# An Antibody Interface with a Macrococcus IrrE-like Protein

An arginine on one helix of the target lies where the two chains of an antibody meet, touched by a heavy-chain phenylalanine and a light-chain leucine. The target is an IrrE N-terminal-like domain-containing protein from Macrococcus, possibly just one domain of it, and the binder is an antibody Fv. Nothing here was tested at the bench: every structure and every effect on binding is a model's prediction.

Target sequence: MNLMKLRIGHIDYEVIEQKKPKNDDGTVCVGIIDYFDHEILLMKSLSAEHKRKTLAHEITHGLLHESGFETDEGIHSEDTVNRIGLTLHGFLKDNIEALYELYKPL

Starting antibody: VH: EVQLVESGGGLVQPGGSLRLSCAASGFDYDDDRTHWVRQAPGKGLEWVASISDDGDNIYYADSVKGRFTISADTSKNTAYLQMNSLRAEDTAVYYCARKSDEFIFAIFLDYWGQGTLVTVSS VL: DIQMTQSPSSLSASVGDRVTITCRASQSIIVLLAWYQQKPGKAPKLLIYSADKLQSGVPSRFSGSRSGTDFTLTISSLQPEDFATYYCQQALTEPLTFGQGTKVEIK

Here is the predicted structure of the unmutated complex.
């Protein structure tokens, strides 16, 4: 099920819910970002909070990739994404109203 | 059309056990989650537990952890709430509820059963 | 846990009155707030989701609004079928938490 479109850099990513998302080697994951098909896949059975955390995690991958860091290049490691992704999730939850007021159309 | 039907309520003594069922019909039962919400007589709503349809993802309210066990049987489109070590404060109407598929990132409960009464009294 | 403080606990109003019910979250829940209507002996019914969006089949006299962590349900012109208890619910995370309820009575 296609849920939304998110622009990261100049690329639009489709956010899609699937029962058992699989990476290229067939491993089932709670979340996947696909840089070639421009998709973010989320596991359908997760609680709503876990889906939001997983989405923040995949967005963090997307931010690093679209900033020019390929997977395992420079700071683009799973450890970095875990750390920043969790902080990004909390930052958005706590600050989205202020950011909306700043960026909203006039 | 989605329907949710709770059953299994009744009168039980403190320390006793009871098993509630939530039978669902009219949708694919492997796509989402079932929630249990209770309401003590004359009181408000209290969330109790939730489980994914495949049975693998489970959350409990602190007030029931260790006493209640939630489970699901995908082949019967049914969720269960096993309530052990029951207390007077567990007396309530127990509802099962589900969100529709369109609510992905939030828990808006738009499907409710009619509830089943559990009374815990000496 | 996120606590929802709802007020008033009850109110009396006449048919045609404008009724306002408020709910405050103990921390940010963004717009992830639901309003439910419950009539005696019945299950709750979802009225409003995402703070201000009407569920299908809900009359347009119902509306919701948000200011920070303060949320408001408004019934612009109270009808006889609107006498019920109303609950807010934060929809951000489990454990789900509800306001204590507001009983709306005809008078």
């Amino acid at each position: 099920m296609n849920l939304m479109k998110l622009r990261i850099g100049h690329i639009d990513y489709e956010v899609i819910e699937q029962k058992k998302p699989k990476n290229d080697d067939g491993t089932v994951c709670v979340g996947i970002i696909d840089y070639f098909d421009h998709e973010i896949l989320l596991m359908k059975s997760l609680s709503a909070e876990h889906k939001r955390k997983t989405l923040a995690h995949e967005i963090t991958h997307g931010l690093l990739h679209e900033s020019g860091f390929e997977t395992d290049e420079g700071i683009h490691s799973e450890d970095t994404v875990n750390r920043i992704g969790l902080t990004l999730h909390g930052f958005l939850k706590d600050n989205i109203e202020a950011l909306y007021e700043l960026y909203k159309p006039l | 059309e989605v329907q949710l039907v709770e059953s299994g309520g009744g009168l039980v003594q403190p320390g006793g056990s009871l098993r509630l069922s939530c039978a669902a019909s009219g949708f694919d039962y492997d796509d989402d989650r079932t929630h249990w919400v209770r309401q003590a007589p004359g009181k408000g709503l209290e969330w109790v537990a939730s489980i994914s349809d495949d049975g693998d993802n489970i959350y409990y309210a602190d007030s029931v952890k260790g006493r209640f066990t939630i489970s699901a049987d995908t082949s019967k489109n049914t969720a269960y709430l096993q309530m052990n070590s029951l207390r007077a404060e567990d007396t309530a109407v127990y509802y099962c509820a589900r969100k529709s598929d369109e609510f992905i990132f939030a828990i808006f409960l738009d499907y409710w059963g009619q509830g089943t009464l559990v009374t815990v009294s000496s | 846990d996120i606590q929802m403080t709802q007020s008033p606990s009850s109110l009396s109003a006449s048919v045609g009155d404008r009724v306002t019910i408020t709910c405050r979250a103990s921390q940010s829940i963004i717009v992830l707030l639901a309003w439910y209507q419950q009539k005696p002996g019945k299950a709750p019914k979802l009225l409003i989701y995402s703070a201000d969006k009407l569920q299908s089949g809900v009359p347009s006299r119902f509306s919701g609004s948000r200011s920070g962590t303060d949320f408001t349900l408004t019934i612009s012109s109270l009808q006889p079928e609107d006498f019920a208890t109303y609950y807010c619910q934060q929809a951000l995370t489990e454990p789900l938490t509800f306001g204590q309820g507001t009983k709306v009575e005809i008078k």

Residues are numbered sequentially along each chain, and antibody residues are marked heavy or light. The arginine is the target's Arg52. Each mutant is built on the current lead, the best design so far, and compared with it.

## Around the perimeter

Of the starting design, which is the current lead, and the heavy D31T mutant, neither is predicted to be the better binder. Heavy Asp31, in CDR-H1, lies against the target's Lys19 and Lys44 and forms a salt bridge with Lys44. Threonine gives up the charge but still touches Lys44, while heavy Asp30 settles against Lys19. The salt bridge seems dispensable, perhaps because water competes well for exposed charges.

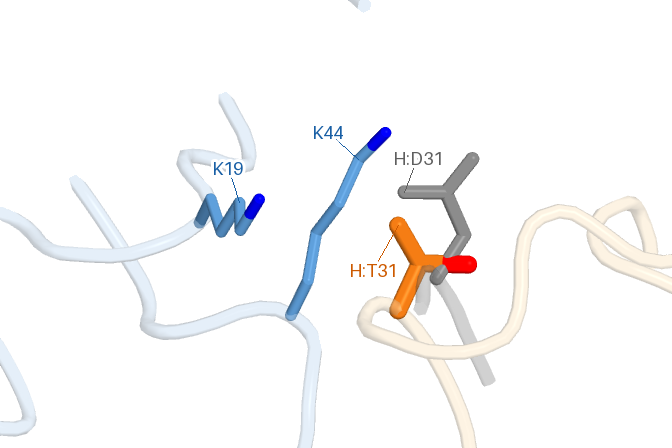
Heavy D31T near target Lys19 and Lys44, with the old side chain gray, the new one orange and target residues blue. Dashes in these pictures mark polar contacts in a single prediction; a bond that most other predictions lack is treated as absent in the text.

The computed outcome of heavy I104Q is essentially no change in engagement of the target. In CDR-H3, heavy Ile104 rests on target Glu17. Glutamine keeps that contact and adds hydrogen bonds involving its own backbone, to Lys51, and the target's backbone, at Asn2. However, light Leu92 leaves target Lys93 and light Thr93 loses its hydrogen bond to target Glu49, so gains and losses may cancel.

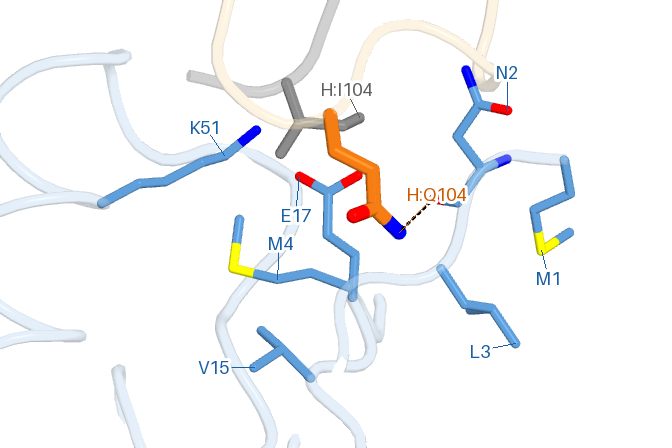
Heavy I104Q with target Asn2, Glu17, Lys51 and their neighbors.

The heavy I107G mutant's affinity is estimated to be close to that of the current lead. Heavy Ile107, also in CDR-H3, leans on target Ala48, which glycine hardly reaches. Since the whole side chain can go, this hydrophobic contact probably contributes little.

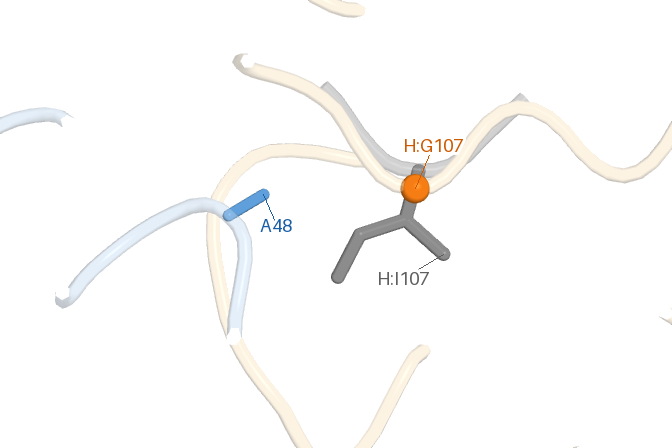
Heavy I107G beside target Ala48.

With light I30V, the modelled interaction is undisturbed. Light Ile30, in CDR-L1, covers the target's Lys93 and Ile96. Valine, one carbon shorter, retains only Ile96, and light Leu92 also parts from Lys93, suggesting that packing on this lysine is optional. None of these changes is kept.

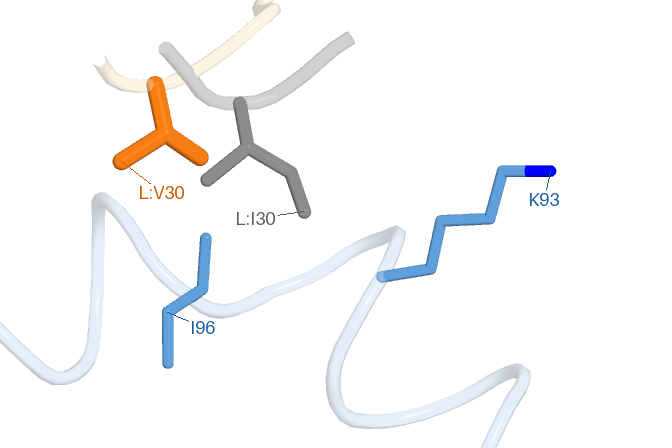
Light I30V beside target Lys93 and Ile96.

## The CDR-H3 tip and neighboring CDR-L3

Our model estimates that heavy F105V boosts binding. Heavy Phe105 reaches in among the target's Met4, Leu42, Lys51, Arg52 and Leu55, and its backbone hydrogen-bonds to Arg52. With valine the antibody shifts its pose. Heavy Val105 sits against Ala48, Lys51 and Arg52, and its backbone bonds to Glu17 on a target strand. Heavy Lys99 gains a salt bridge to the same glutamate, and heavy Ile104 moves off it onto Met4 and Val15.

Heavy Asp31 and Arg33 lose their packing on target Lys44 and Ser47, respectively. The smaller side chain apparently lets the loop seat itself along the strand, which outweighs both these losses and the surrendered aromatic contacts. This mutant becomes the current lead.

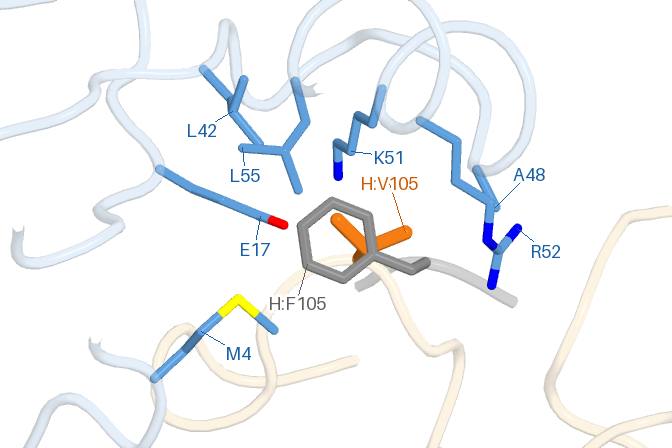
Heavy F105V among target Met4, Glu17, Leu42, Ala48, Lys51, Arg52 and Leu55.

Between the current lead and the heavy I104L mutant, the better predicted binder is the current lead. Heavy Ile104 now lies on target Met4 and Val15, whereas leucine merely grazes Asn2. The backbone bond from heavy Val105 to target Glu17 disappears too. The two side chains are isomers, so shape is the likely cause: isoleucine branches next to the backbone and favors extended conformations. Glutamine was tolerated here, but in the earlier pose.

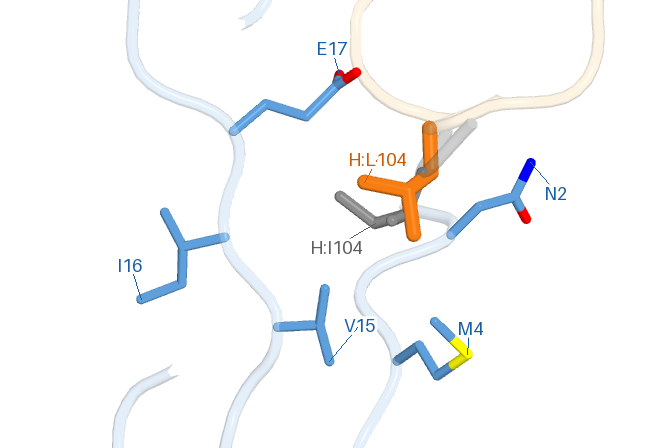
Heavy I104L near target Asn2, Met4, Val15, Ile16 and Glu17.

For light E94M, the predicted outcome is a large loss of engagement. Light Glu94, in CDR-L3, only brushes the target's Ser47 and Ala48. With methionine, the model cannot place the antibody reliably, so there are no new contacts to interpret. The faint original contacts do not explain so large an effect.

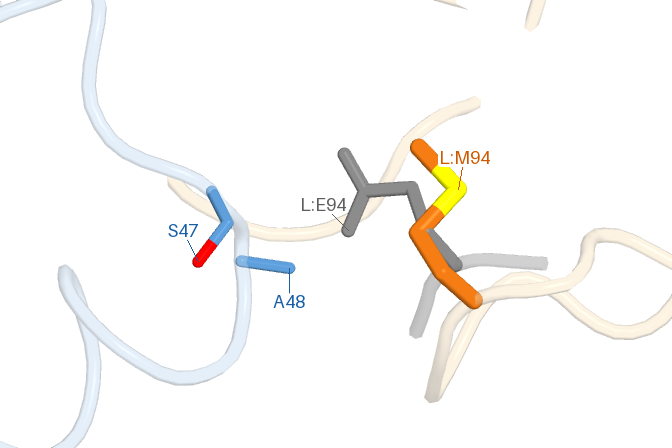
Light E94M, laid onto the earlier design's pose, near target Ser47 and Ala48.

## CDR-H1 and CDR-H3 along the Lys44 loop and helix

The affinity of the heavy D32E mutant is estimated to be higher than that of the current lead. Heavy Asp32 touches target Lys44 without forming a salt bridge. Glutamate, longer by a methylene, makes that bridge, and heavy Asp53 gains another with target Lys19. These attractions plausibly outweigh the new side chain's approach to the like charge of target Glu17. The change joins heavy F105V in the current lead.

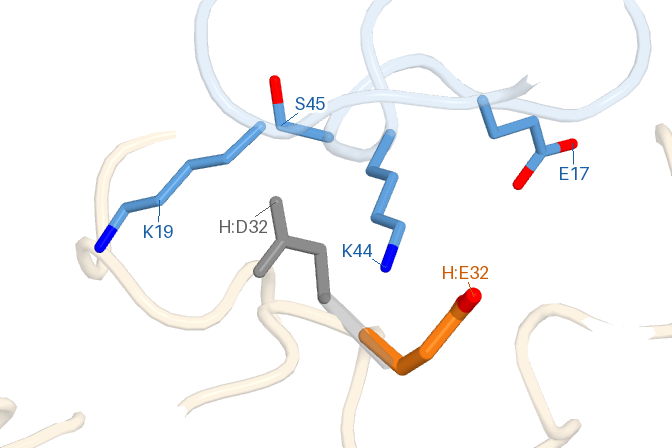
Heavy D32E among target Glu17, Lys19, Lys44 and Ser45.

Heavy V105L is predicted to undermine the interaction severely. Heavy Val105 rests on target Ala48 and Lys51. Leucine trades Ala48 for Met4 and Leu42, much as phenylalanine reached them, and its backbone bonds to both Glu17 and Arg52. Meanwhile heavy Ile104 loses target Val15. Both larger residues thus fare worse than valine, which suggests that reaching deeper compromises the fit of the surrounding loop. Valine stays.

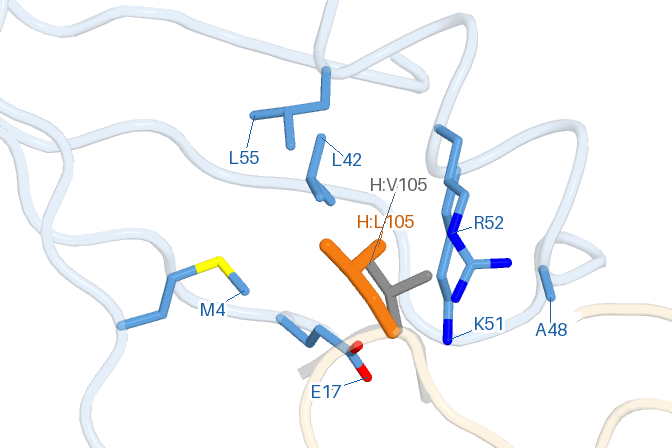
Heavy V105L with target Met4, Glu17, Leu42, Ala48, Lys51, Arg52 and Leu55.

By our model's estimate, heavy R33W boosts binding greatly. Heavy Arg33, in CDR-H1, offers only a hydrogen bond to the backbone of target Ser45. Tryptophan lies along Ser45, Leu46 and Ser47 and hydrogen-bonds to the backbone at Lys44 and Leu46. A broad, rigid ring with an NH donor seems well suited to this exposed loop, and it also removes a positive charge near the target's lysines.

The neighbors adjust. Heavy Asp54 and Asn57 gain hydrogen bonds to target Ser45, and heavy Asp31 switches its salt bridge from Lys44 to Lys19. Heavy Asp53 loses its bridge to Lys19, and heavy Tyr59 its bond to Ser47. The current lead is now heavy D32E/R33W/F105V.

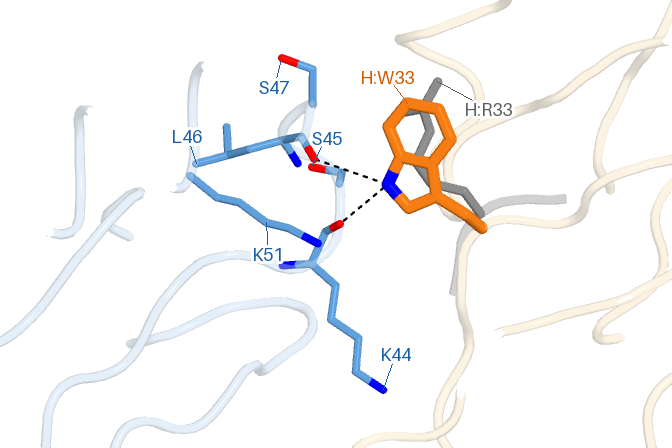
Heavy R33W beside the target's Lys44 to Ser47 loop and Lys51.

Of the current lead and the heavy I107P mutant, the current lead is expected to bind better. Heavy Ile107 by now scarcely meets target Ala48, and proline makes no lasting contact. Although heavy Glu32 gains packing on target Lys44, heavy Val105 comes away from Arg52 and light Glu94 from Ser47. Because glycine was tolerated earlier, the likelier problem is proline's constrained backbone distorting CDR-H3.

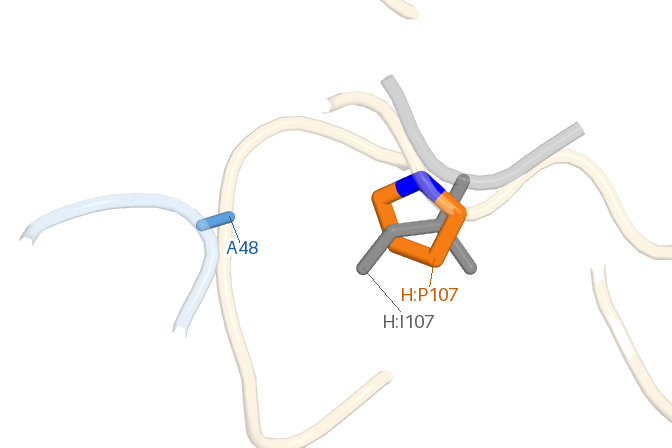
Heavy I107P near target Ala48.

## CDR-H2 beside Ser45

The modelled outcome of heavy D53A is no appreciable change. Heavy Asp53 only skims the target's Lys19 and Ser45, and alanine has no persistent contact. With its salt bridge already gone, the aspartate probably has little to lose.

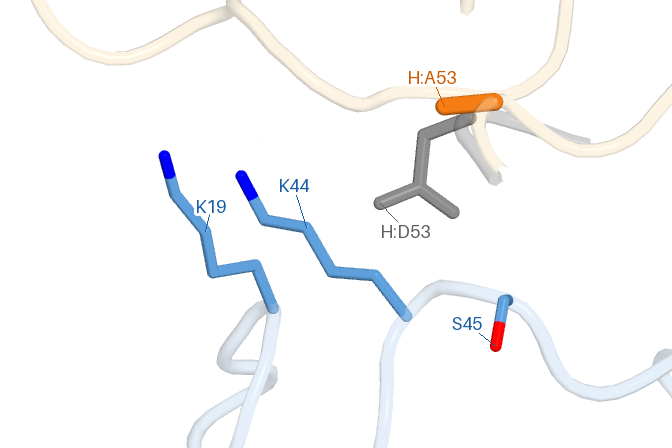
Heavy D53A near target Lys19, Lys44 and Ser45.

The heavy N57E mutant has an estimated affinity near that of the current lead. The amide of heavy Asn57 can donate a hydrogen bond, and this residue bonds to the backbone of target Ser45. Glutamate's side chain cannot donate, and it barely reaches the serine. The bond appears expendable, perhaps because heavy Trp33 and Asp54 also hold this loop. Neither CDR-H2 change is adopted.

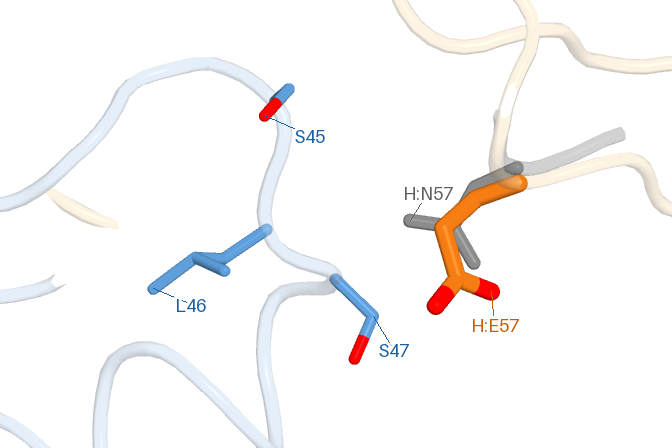
Heavy N57E near target Ser45, Leu46 and Ser47.

## CDR-L1 and CDR-H1 on the flanks

Light S28D weakens the predicted interaction. Light Ser28, in CDR-L1, hydrogen-bonds to Glu97 on a target helix. Aspartate replaces that bond with one negative charge close to another, a likely source of repulsion. Across the interface, heavy Asp31 also loses its packing on target Lys19.

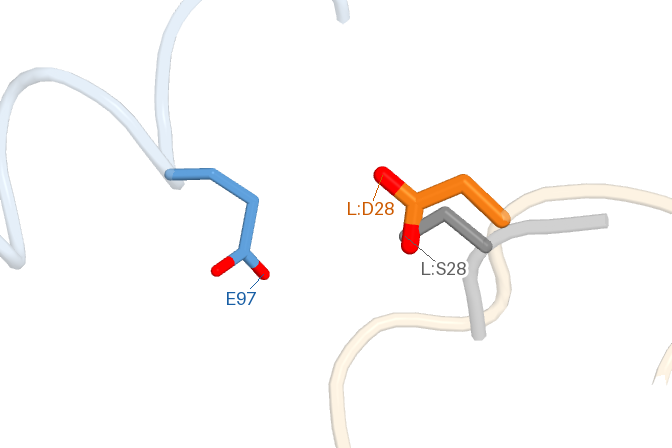
Light S28D beside target Glu97.

Our model finds that heavy D31Q leaves binding about the same. Heavy Asp31 packs against target Lys19 and forms a salt bridge with it, while neutral glutamine makes only glancing contact with Lys19 and Lys44. As with threonine, the charge here seems optional.

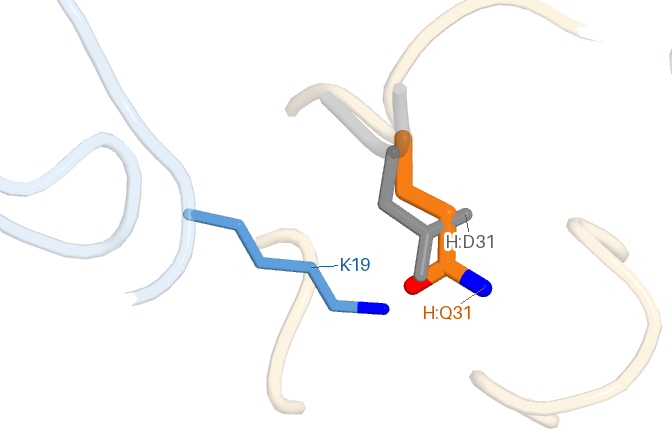
Heavy D31Q beside target Lys19.

When light I30V is made on the current lead, neither design is predicted to bind better than the other. Light Ile30 rests on target Ile96, and valine just brushes Ile96 and Glu97. The same result in two backgrounds suggests that close packing here matters little.

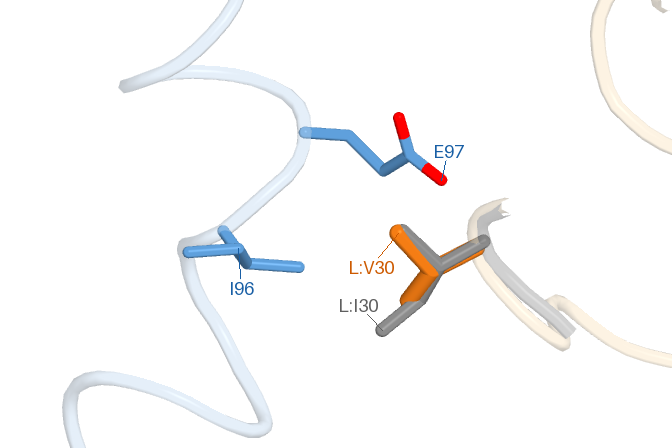
Light I30V near target Ile96 and Glu97.

The predicted outcome of heavy W33L is a loss of engagement. Heavy Trp33 covers the target's Ser45 to Ser47 and bonds to the loop's backbone. Leucine, with neither a ring nor a side-chain donor, hardly touches Ser45 and Leu46, and heavy Asp54 loses its bond to Ser45. Heavy Asp31 leaves target Lys19, and it and Asp54 form salt bridges with Lys20, while heavy Asp30 meets Lys44. These contacts do not compensate, so hydrophobic character alone seems insufficient at this position.

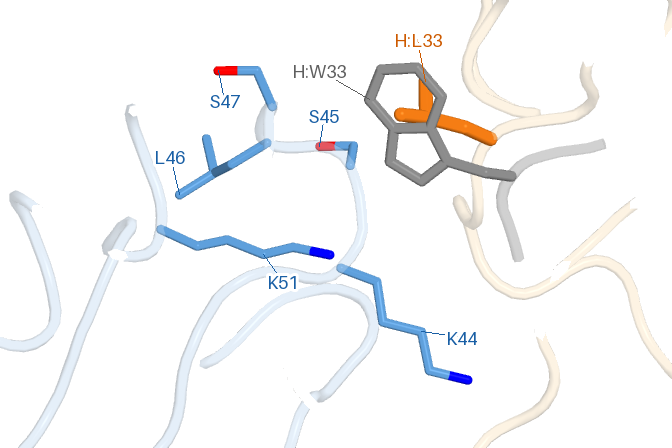
Heavy W33L beside the target's Lys44 to Ser47 loop and Lys51.

## The assembled interface

The best design is heavy D32E/R33W/F105V, with the light chain unchanged. It is predicted to bind far better than the starting antibody, and its interface is modelled with confidence.

Final antibody: VH: EVQLVESGGGLVQPGGSLRLSCAASGFDYDDEWTHWVRQAPGKGLEWVASISDDGDNIYYADSVKGRFTISADTSKNTAYLQMNSLRAEDTAVYYCARKSDEFIVAIFLDYWGQGTLVTVSS VL: DIQMTQSPSSLSASVGDRVTITCRASQSIIVLLAWYQQKPGKAPKLLIYSADKLQSGVPSRFSGSRSGTDFTLTISSLQPEDFATYYCQQALTEPLTFGQGTKVEIK

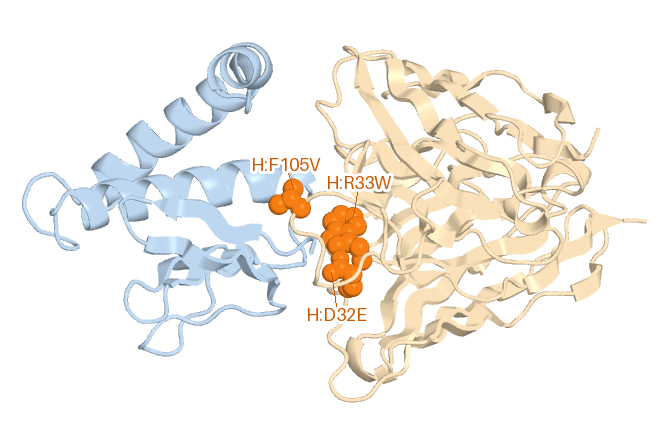
The final complex, with the target pale blue, the antibody pale orange and the side chains that differ from the start as orange spheres.

## What the target asks of a binder

The predictions favor tryptophan at heavy 33, covering the target's Ser45 to Ser47 and bonding to the loop's backbone. In CDR-H3 they favor compact, beta-branched residues: heavy Ile104 on target Met4 and Val15, and heavy Val105 against Ala48, Lys51 and Arg52, with its backbone bonded to Glu17. Heavy Lys99 pairs with that glutamate as well.

Glutamate is preferred to aspartate at heavy 32, although in the final model heavy Asp101 makes the salt bridge to target Lys44, so the reason is uncertain. On the light chain, the predictions favor retaining Glu94, which ends up against target Ser47 and bonded to the backbone of Ala48. They also favor a hydrogen-bond donor such as light Ser28 facing target Glu97, alongside the salt bridge from light Arg66.

Heavy 31, 53 and 57 and light 30 tolerate the substitutions tried, as heavy 107 did glycine. The predictions argue against leucine at heavy 33, 104 or 105, phenylalanine at heavy 105, proline at heavy 107, methionine at light 94, and a negative charge facing the target's Glu97.